Mutating an antibody Fv against a bacterial FeoA-like domain

The target, a ferrous iron transporter FeoA-like domain-containing protein: MSKLSQLAVGQEAVIASIDATNVAAVRLMEMGMTPGCSVKMIGSAPFGDPLEVEIRGYHLSLRKTEADLVELVS

The starting Fv: VH: EVQLVESGGGVVQPGGSLRLSCVASGFTSDVDVTNWVRQAPGKGLEWVAFVVNVGNIKYYAESVRGRFTISRDDSKNTVFLQMDSLRPEDTAIYYCAKPPPPPPGGTASVGLGHWGQGTLVTVSS VL: QSALTQPASVSGSPGQSITISCTGTTSDVGYSYYLSWYQQHPGKAPKAIIFDVSKRPSGISNRFSGSKFGNTASLTISGLQAEDEADYYCAASTDDRAALFGGGTKVTVL

Structure prediction before any mutation:
């Protein structure tokens, strides 16, 4: 089982689920992050947080703790 | 051009019910997120509820949980807010709002980029 | 603190610059990348003027700028004009709400 926060730079994965019990998941969905989407780890800001990922043809920035809400398909 | 139109507001007694509608046009994203935000007369803005089409995931502010239900009718590009057990403190203008569409190849933003003109709900004896 | 604190009012003369503050917790504002500002004229819906601390949506004048230092975000309006007279709200996406708004600031152009 792996979390989006653990996806290596340059790797792609499919989102299996998002922890919907956490209201911070609202930010993820507002940015278009949903189960079944492909996501690619682009990297992190110069200070290590936030993380930058590519999804749906655009980029989004999220905290490591937000990325921990996202489970990936193995 | 995204346009949002709310309807269904009116005057009801405490304990009554109303159903608000938000009709969207010009929306082309695969992910469709809709929020309800309310503003009591002379007061500030308060977030009420949220729905996303993928997975039909819903969230509510604690002040309305158990009394309000958000839902969608994708065939009509419409979001509803069913308001039950209404209280005088629910009196407000209710807006629907959507996040800005991400620019192709750009970066997504968090916030409420498109707003309707609002519909007034008055809960009074 | 579960609410964002804004001054109740700010005033300035035409052509001046004014700044509206928005103060919250470290988690709501200090570390937040998701701070936005909204302008609302009387009888009108809110209109987004800043996303993500400092990003202006298309069509928003560069007289509006956003910044953040510590636990305080700021909206600056330069070259103040009569049409800038409105209520202004900051908002943050928090751990327990999709949006937590400030109480609003009434801007008066003298």
């Amino acid at each position: 089982m792996s979390k989006l926060s653990q996806l290596a730079v340059g790797q792609e994965a499919v989102i299996a689920s998002i922890d919907a019990t956490n209201v911070a998941a609202v930010r993820l969905m507002e940015m278009g992050m949903t189960p079944g989407c492909s996501v690619k780890m682009i990297g992190s800001a110069p200070f290590g947080d936030p993380l930058e990922v590519e999804i749906r043809g655009y980029h989004l920035s999220l905290r490591k703790t937000e990325a921990d809400l996202v489970e990936l398909v193995s | 051009e995204v346009q949002l139109v709310e309807s269904g507001g009116g005057v009801v007694q405490p304990g009554g019910s109303l159903r608000l509608s938000c009709v969207a046009s010009g929306f082309t994203s695969d992910v469709d997120v809709t929020n309800w935000v309310r503003q009591a007369p002379g007061k500030g803005l308060e977030w009420v509820a949220f729905v996303v089409n993928v997975g039909n995931i819903k969230y509510y502010a604690e002040s309305v949980r158990g009394r309000f239900t958000i839902s969608r009718d994708d065939s009509k590009n419409t979001v509803f807010l069913q308001m039950d057990s209404l209280r005088p403190e629910d009196t407000a203008i209710y807006y629907c709002a959507k996040p800005p569409p991400p620019p192709p190849g750009g970066t997504a933003s968090v916030g409420l980029g498109h707003w309707g003109q609002g519909t007034l709900v008055t809960v009074s004896s | 603190q579960s609410a964002l604190t804004q001054p109740a009012s700010v005033s300035g003369s035409p052509g001046q610059s004014i700044t509206i503050s928005c103060t919250g917790t470290t988690s709501d504002v200090g570390y937040s990348y998701y701070l936005s500002w909204y302008q609302q004229h009387p009888g009108k819906a809110p209109k987004a003027i800043i996303f993500d601390v400092s990003k202006r949506p298309s069509g928003i004048s560069n007289r509006f700028s956003g910044s953040k230092f510590g636990n305080t975000a700021s909206l600056t309006i330069s070259g103040l004009q009569a049409e800038d007279e409105a209520d202004y709200y900051c908002a943050a996406s928090t751990d327990d709400r999709a949006a937590l708004f400030g109480g609003g600031t009434k801007v008066t152009v003298l």

The site includes a helical stretch bearing V26, R27, M29, E30 and M31, a strand from Y58 to L62, and neighboring loops. Target residues have no prefix, while H: and L: mark the antibody's heavy and light chains. Numbering is sequential along each chain.

Nothing here was measured: all structures and effects on binding are model predictions. Each step is compared with the baseline, the best design so far.

Q: H:G111, in CDR-H3, only grazes E30. What does H:G111A do?

A: The result is a predicted loss, and the complex can no longer be modelled with confidence. Glycine may be needed because space is tight, or because the loop takes a backbone shape that alanine disfavors.

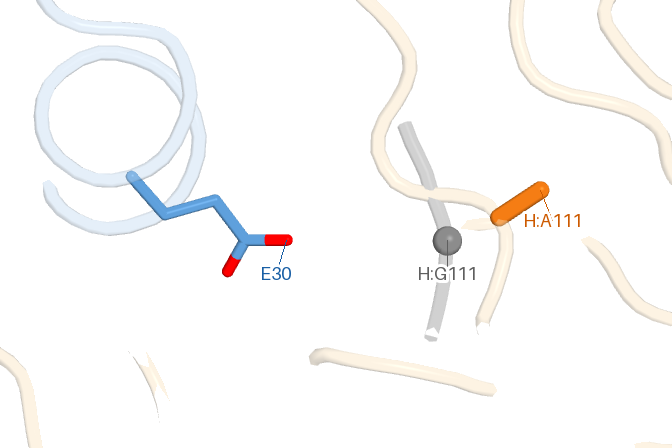
H:G111A beside E30, with the old side chain gray, the new one orange and the target's residues blue. Throughout, dashed lines are the polar contacts of just the one model drawn; some don't hold up in repeat predictions, and the text doesn't count them.

Q: L:D95, in CDR-L3, forms a salt bridge with R27. How does L:D95E fare?

A: The predicted effect is negative, leaving no reliable binding geometry. Glutamate keeps the charge but reaches one carbon farther, which suggests that the position of the carboxylate matters.

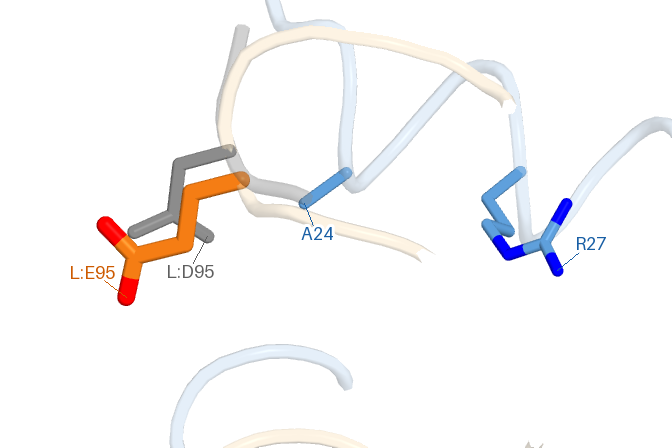
L:D95E with A24 and R27.

Q: H:V54, in CDR-H2, rests against T34 in a target loop. What follows from H:V54Q?

A: A loss is predicted, and the Fv's placement becomes uncertain. A compact, nonpolar valine plausibly fits this surface better than a long, flexible amide.

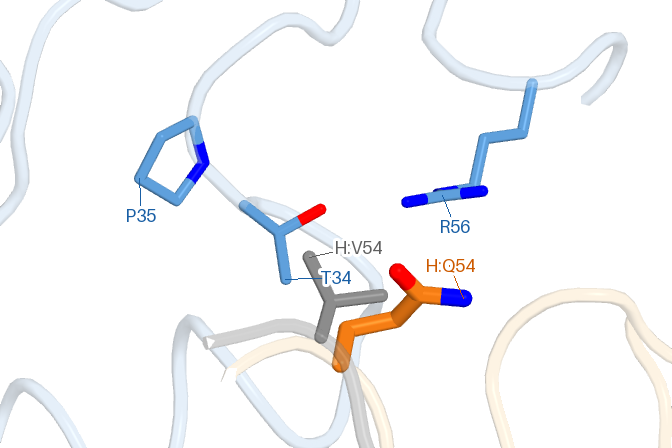
H:V54Q near T34, P35 and R56.

Q: L:D95N changes the aspartate that pairs with R27 to an amide. What is the effect?

A: It is a predicted loss, with no dependable model of the complex. Asparagine keeps the size without the charge, whereas glutamate kept the charge without the size. Together they imply that this position needs both, so the aspartate stays.

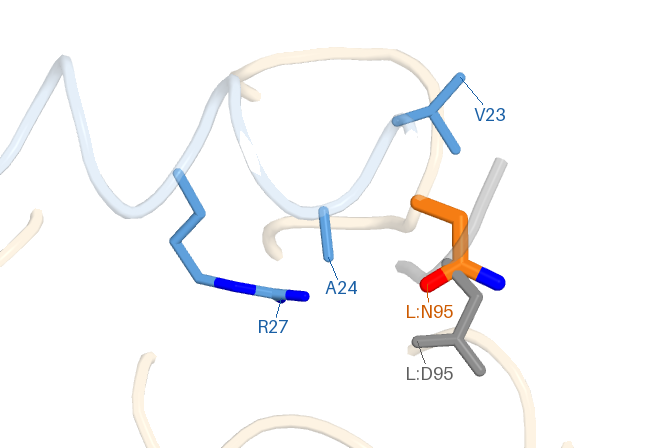
L:D95N with V23, A24 and R27.

Q: H:P102, in CDR-H3, lies against Y58. What happens with H:P102M?

A: The predicted effect is neutral, and the baseline stands. Methionine touches M31 and G32 as well as Y58, and H:Y59 gains a hydrogen bond to the T21 backbone. However, H:G106 and H:A108 lose their backbone hydrogen bonds with H59, and L:S93 stops packing against R27. The extra contact seems to be offset by weaker pairing with the target strand.

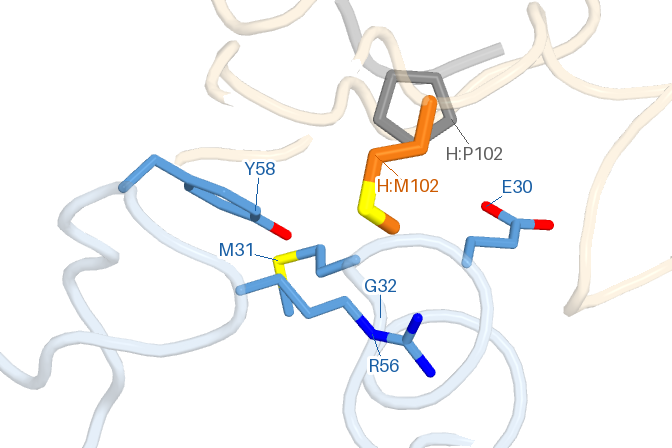
H:P102M among E30, M31, G32, R56 and Y58, with the old binder laid onto the new pose.

Q: L:Y34, in CDR-L1, contacts R27 and E66 and hydrogen-bonds to E66 and the S61 backbone. How does L:Y34E compare?

A: This gives a predicted loss, and the model cannot place the Fv convincingly. Although glutamate could in principle pair with R27, it gives up the ring and the hydroxyl donor and may be repelled by E66.

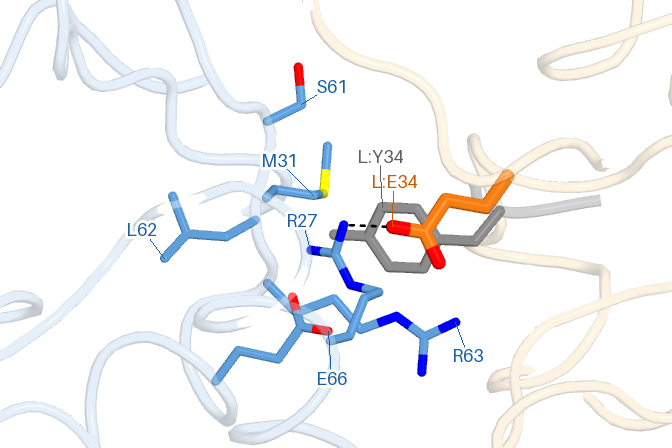
L:Y34E with R27, M31, S61, L62, R63 and E66.

Q: L:Y33, also in CDR-L1, sits against P50 and R63. What does L:Y33I bring?

A: Predicted binding is about the same, so the mutation is not kept. Isoleucine retains both contacts and adds S61 and L62, while H:Y59 loses its hydrogen bond to the N22 backbone. An aromatic ring appears to be optional here.

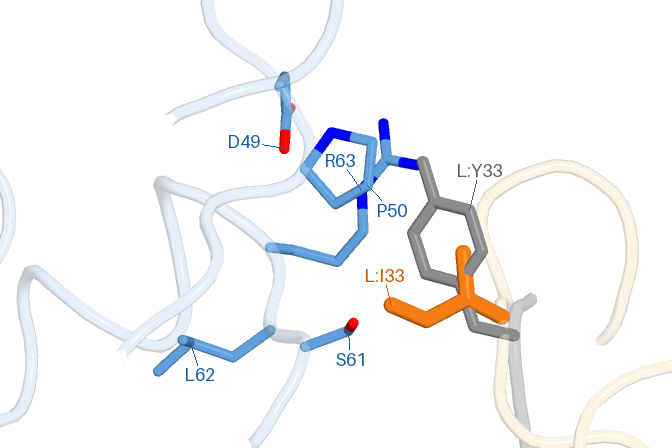
L:Y33I with D49, P50, S61, L62 and R63.

Q: H:G106, in CDR-H3, makes a backbone-to-backbone hydrogen bond with H59. What comes of H:G106L?

A: The predicted effect is negative, and the binding mode is left in doubt. Leucine can make backbone hydrogen bonds too, so the likelier trouble is that the loop needs glycine's freedom to line up with the strand.

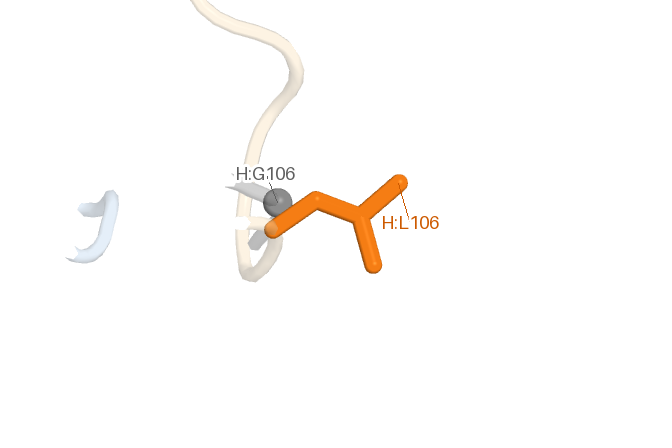
H:G106L, with no target residue close enough to be drawn.

Q: L:Y34W puts a different aromatic in place of the tyrosine that touches R27, S61 and E66. What is the result?

A: A loss is predicted, with no clear arrangement of the two partners. Tryptophan supplies a ring system, but it is bulkier and holds its hydrogen-bond donor in another place. Since glutamate also gave a predicted loss, the position probably depends on tyrosine's particular pairing of a single ring with a hydroxyl at its tip.

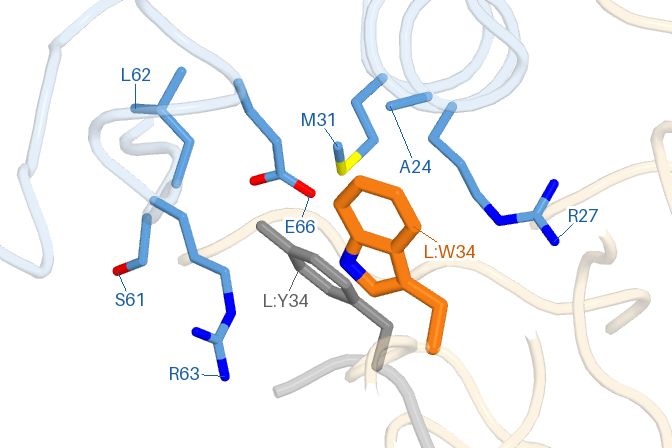
L:Y34W with A24, R27, M31, S61, L62, R63 and E66.

Q: H:A108, in CDR-H3, nestles against M31 and Y58, and its backbone hydrogen-bonds with that of H59. How does H:A108L turn out?

A: It produces a predicted loss and no trustworthy structure of the complex. The neighbors are largely hydrophobic, but a spot that suits a methyl group may have no room for leucine.

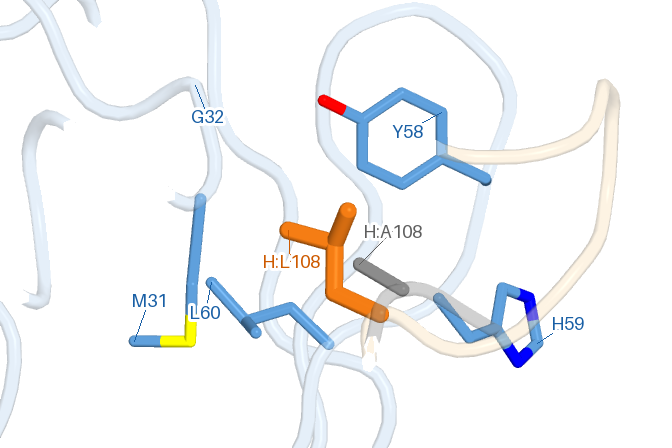
H:A108L with M31, G32, Y58, H59 and L60.

Q: H:N35, in CDR-H1, makes only marginal contact with E30. What does H:N35E do?

A: The predicted gain is large, and this design becomes the baseline. The new glutamate packs against E30, the backbone of H:G111 gains a hydrogen bond to E30, and H:V52 loses its contact with M29. Two nearby carboxylates would normally repel, so the contacts do not fully explain the result. The longer side chain may help settle E30 against CDR-H3, or one of the acids may be protonated, but both ideas are conjecture.

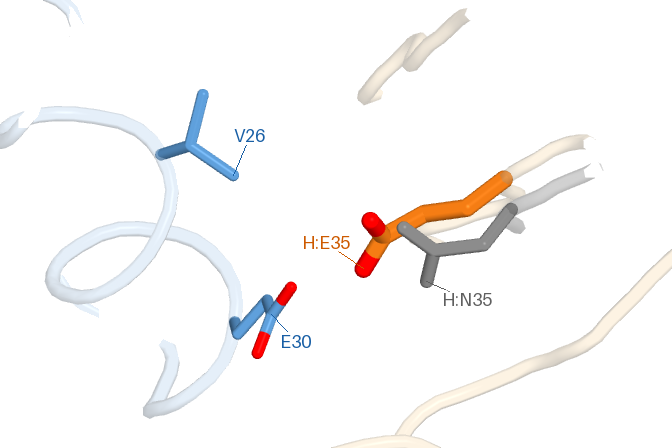
H:N35E with V26 and E30.

Q: With H:N35E in place, H:A108D puts an acid where alanine meets M31, Y58 and the H59 backbone. How does it compare?

A: The predicted effect is strongly negative, and the model finds no convincing way to dock the Fv. Aspartate is larger than alanine, and its charge would probably be costly to bury among these neighbors.

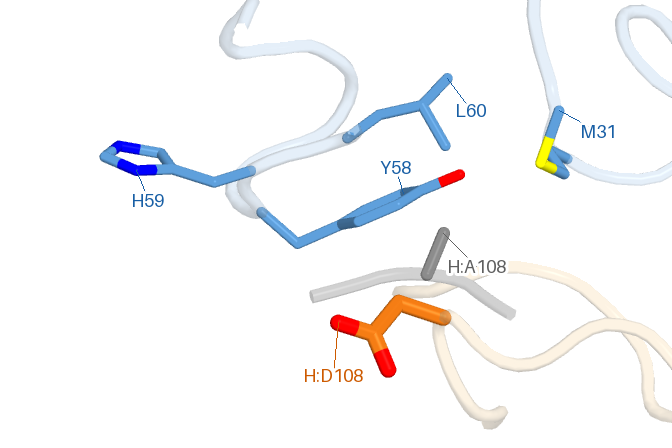
H:A108D with M31, Y58, H59 and L60.

Q: L:A98, in CDR-L3, touches V26 on the target helix. What follows from L:A98P?

A: It is a predicted gain, and the mutation joins H:N35E in the baseline. Proline keeps the contact with V26 and also reaches V23. Its ring likely covers more of the nonpolar patch formed by the two valines, and it may stiffen the loop that holds R27.

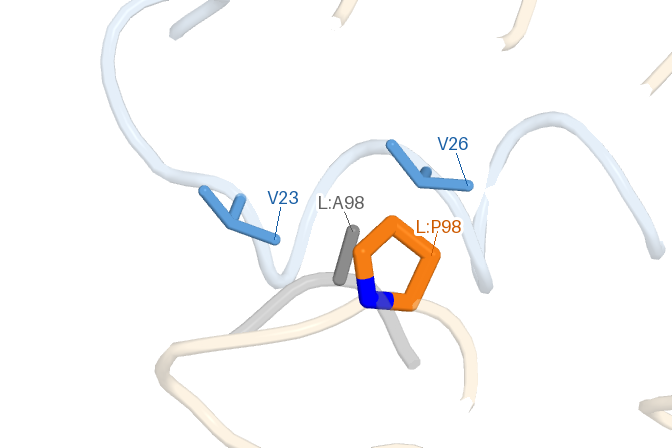
L:A98P with V23 and V26.

Q: H:A108T gives the alanine beside M31, Y58 and H59 an extra methyl and a hydroxyl. What is the effect?

A: A large loss is predicted. Threonine still touches M31 and Y58 and adds L60, but the backbone hydrogen bond with H59 is gone, as is the one from H:G111 to E30. Even modest extra bulk seems to push CDR-H3 out of alignment, which would fit the leucine and aspartate results too. Touching more residues need not mean fitting better.

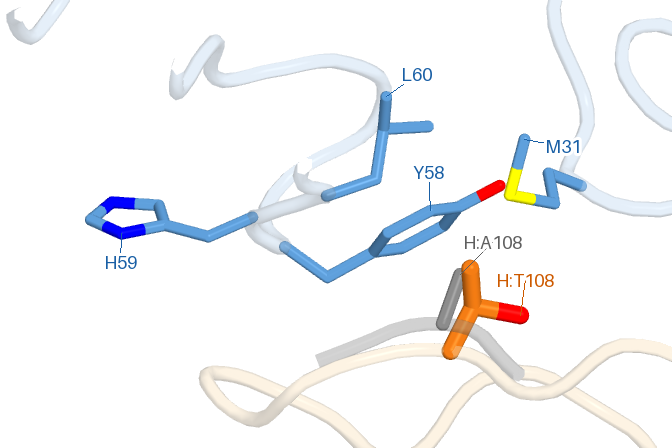
H:A108T with M31, Y58, H59 and L60.

Q: H:I57, in CDR-H2, leans on M29. How does H:I57Y fare?

A: The predicted effect is positive, so the baseline now carries H:N35E/H:I57Y/L:A98P. Tyrosine keeps M29, extends to I18, A20 and P35, and hydrogen-bonds to the I18 backbone. There appears to be room here for a broad ring, whose hydroxyl can reach a polar partner that isoleucine cannot use.

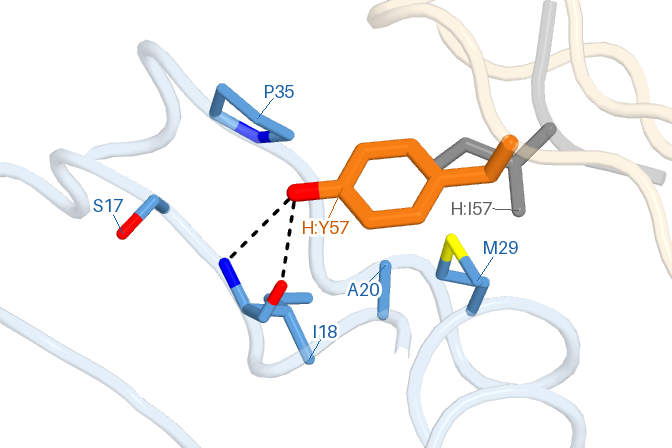
H:I57Y with S17, I18, A20, M29 and P35.

Q: On this baseline, H:A108 still contacts M31 and Y58 and pairs with the H59 backbone. What does H:A108D do in this setting?

A: Again the outcome is a large predicted loss, though this time the complex can be modelled. Aspartate touches Y58 and L60 but gives up M31 and the H59 hydrogen bond. H:G105 also loses its backbone hydrogen bond with G57, while H:V52 regains contact with M29. Leucine, threonine and aspartate differ in chemistry but all exceed alanine in size, so crowding is the simplest shared explanation.

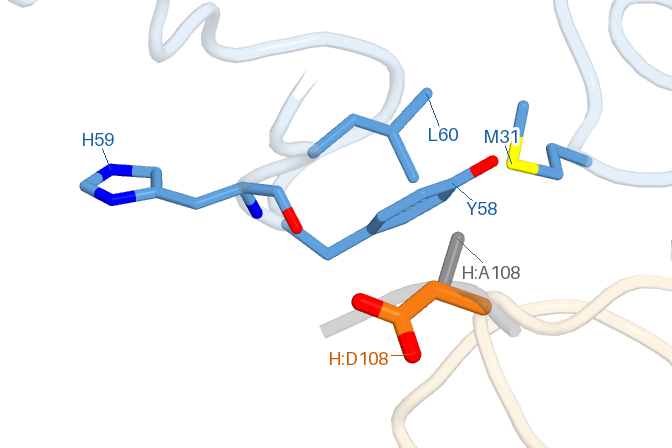
H:A108D on the updated baseline, with M31, Y58, H59 and L60.

Q: L:R97, in CDR-L3, only brushes V23. What comes of L:R97Y?

A: Predicted binding is essentially unchanged, and the arginine stays. Tyrosine makes just as little contact with V23, so this side chain probably contributes little to the interface in either form.

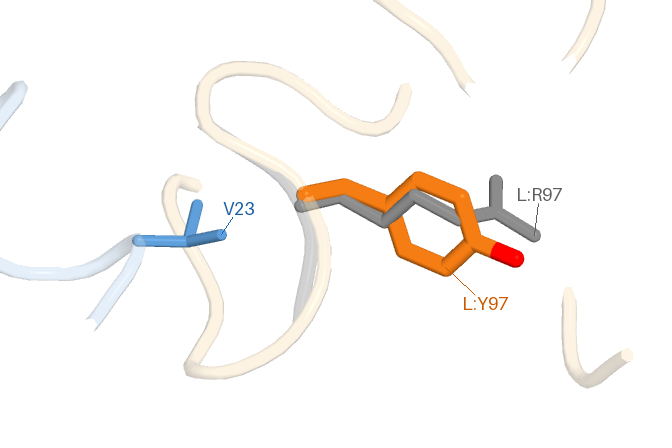
L:R97Y beside V23.

The best design overall is H:N35E/H:I57Y/L:A98P, a large predicted gain over the start, with a confidently modelled interface.

Its sequence: VH: EVQLVESGGGVVQPGGSLRLSCVASGFTSDVDVTEWVRQAPGKGLEWVAFVVNVGNYKYYAESVRGRFTISRDDSKNTVFLQMDSLRPEDTAIYYCAKPPPPPPGGTASVGLGHWGQGTLVTVSS VL: QSALTQPASVSGSPGQSITISCTGTTSDVGYSYYLSWYQQHPGKAPKAIIFDVSKRPSGISNRFSGSKFGNTASLTISGLQAEDEADYYCAASTDDRPALFGGGTKVTVL

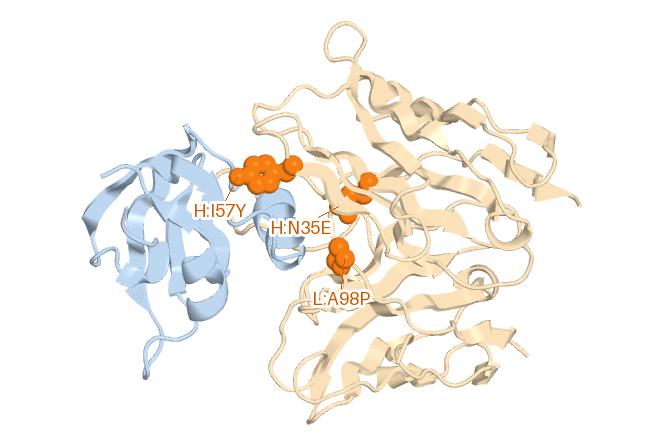
The whole final complex, with the target pale blue, the Fv pale orange and the side chains that differ from the start as orange spheres.

Against this target, the predictions favor keeping a precise polar grip on R27. That means aspartate at L:95, backed by hydrogen bonds from L:S93 and L:T94, and tyrosine at L:34 to lie against R27 and hydrogen-bond to E66. They also favor small residues where CDR-H3 follows the target's backbone: H:G105 pairs with G57, H:G106 and H:A108 pair with H59, and H:G111 bonds to E30. Glutamate at H:35, beside E30, gives the largest predicted gain, although it is no general case for putting like charges together.

Added contact is favored along the nonpolar surface around V23, V26, M29 and P35, with proline at L:98 and tyrosine at H:57 joining H:F50, H:Y59 and the compact valine at H:54. L:33, L:97 and H:102 each tolerate the one replacement tried, without predicted benefit. The predictions argue against extra bulk at H:106, H:108 or H:111, a long polar side chain at H:54, and even close chemical relatives in place of L:D95 or L:Y34.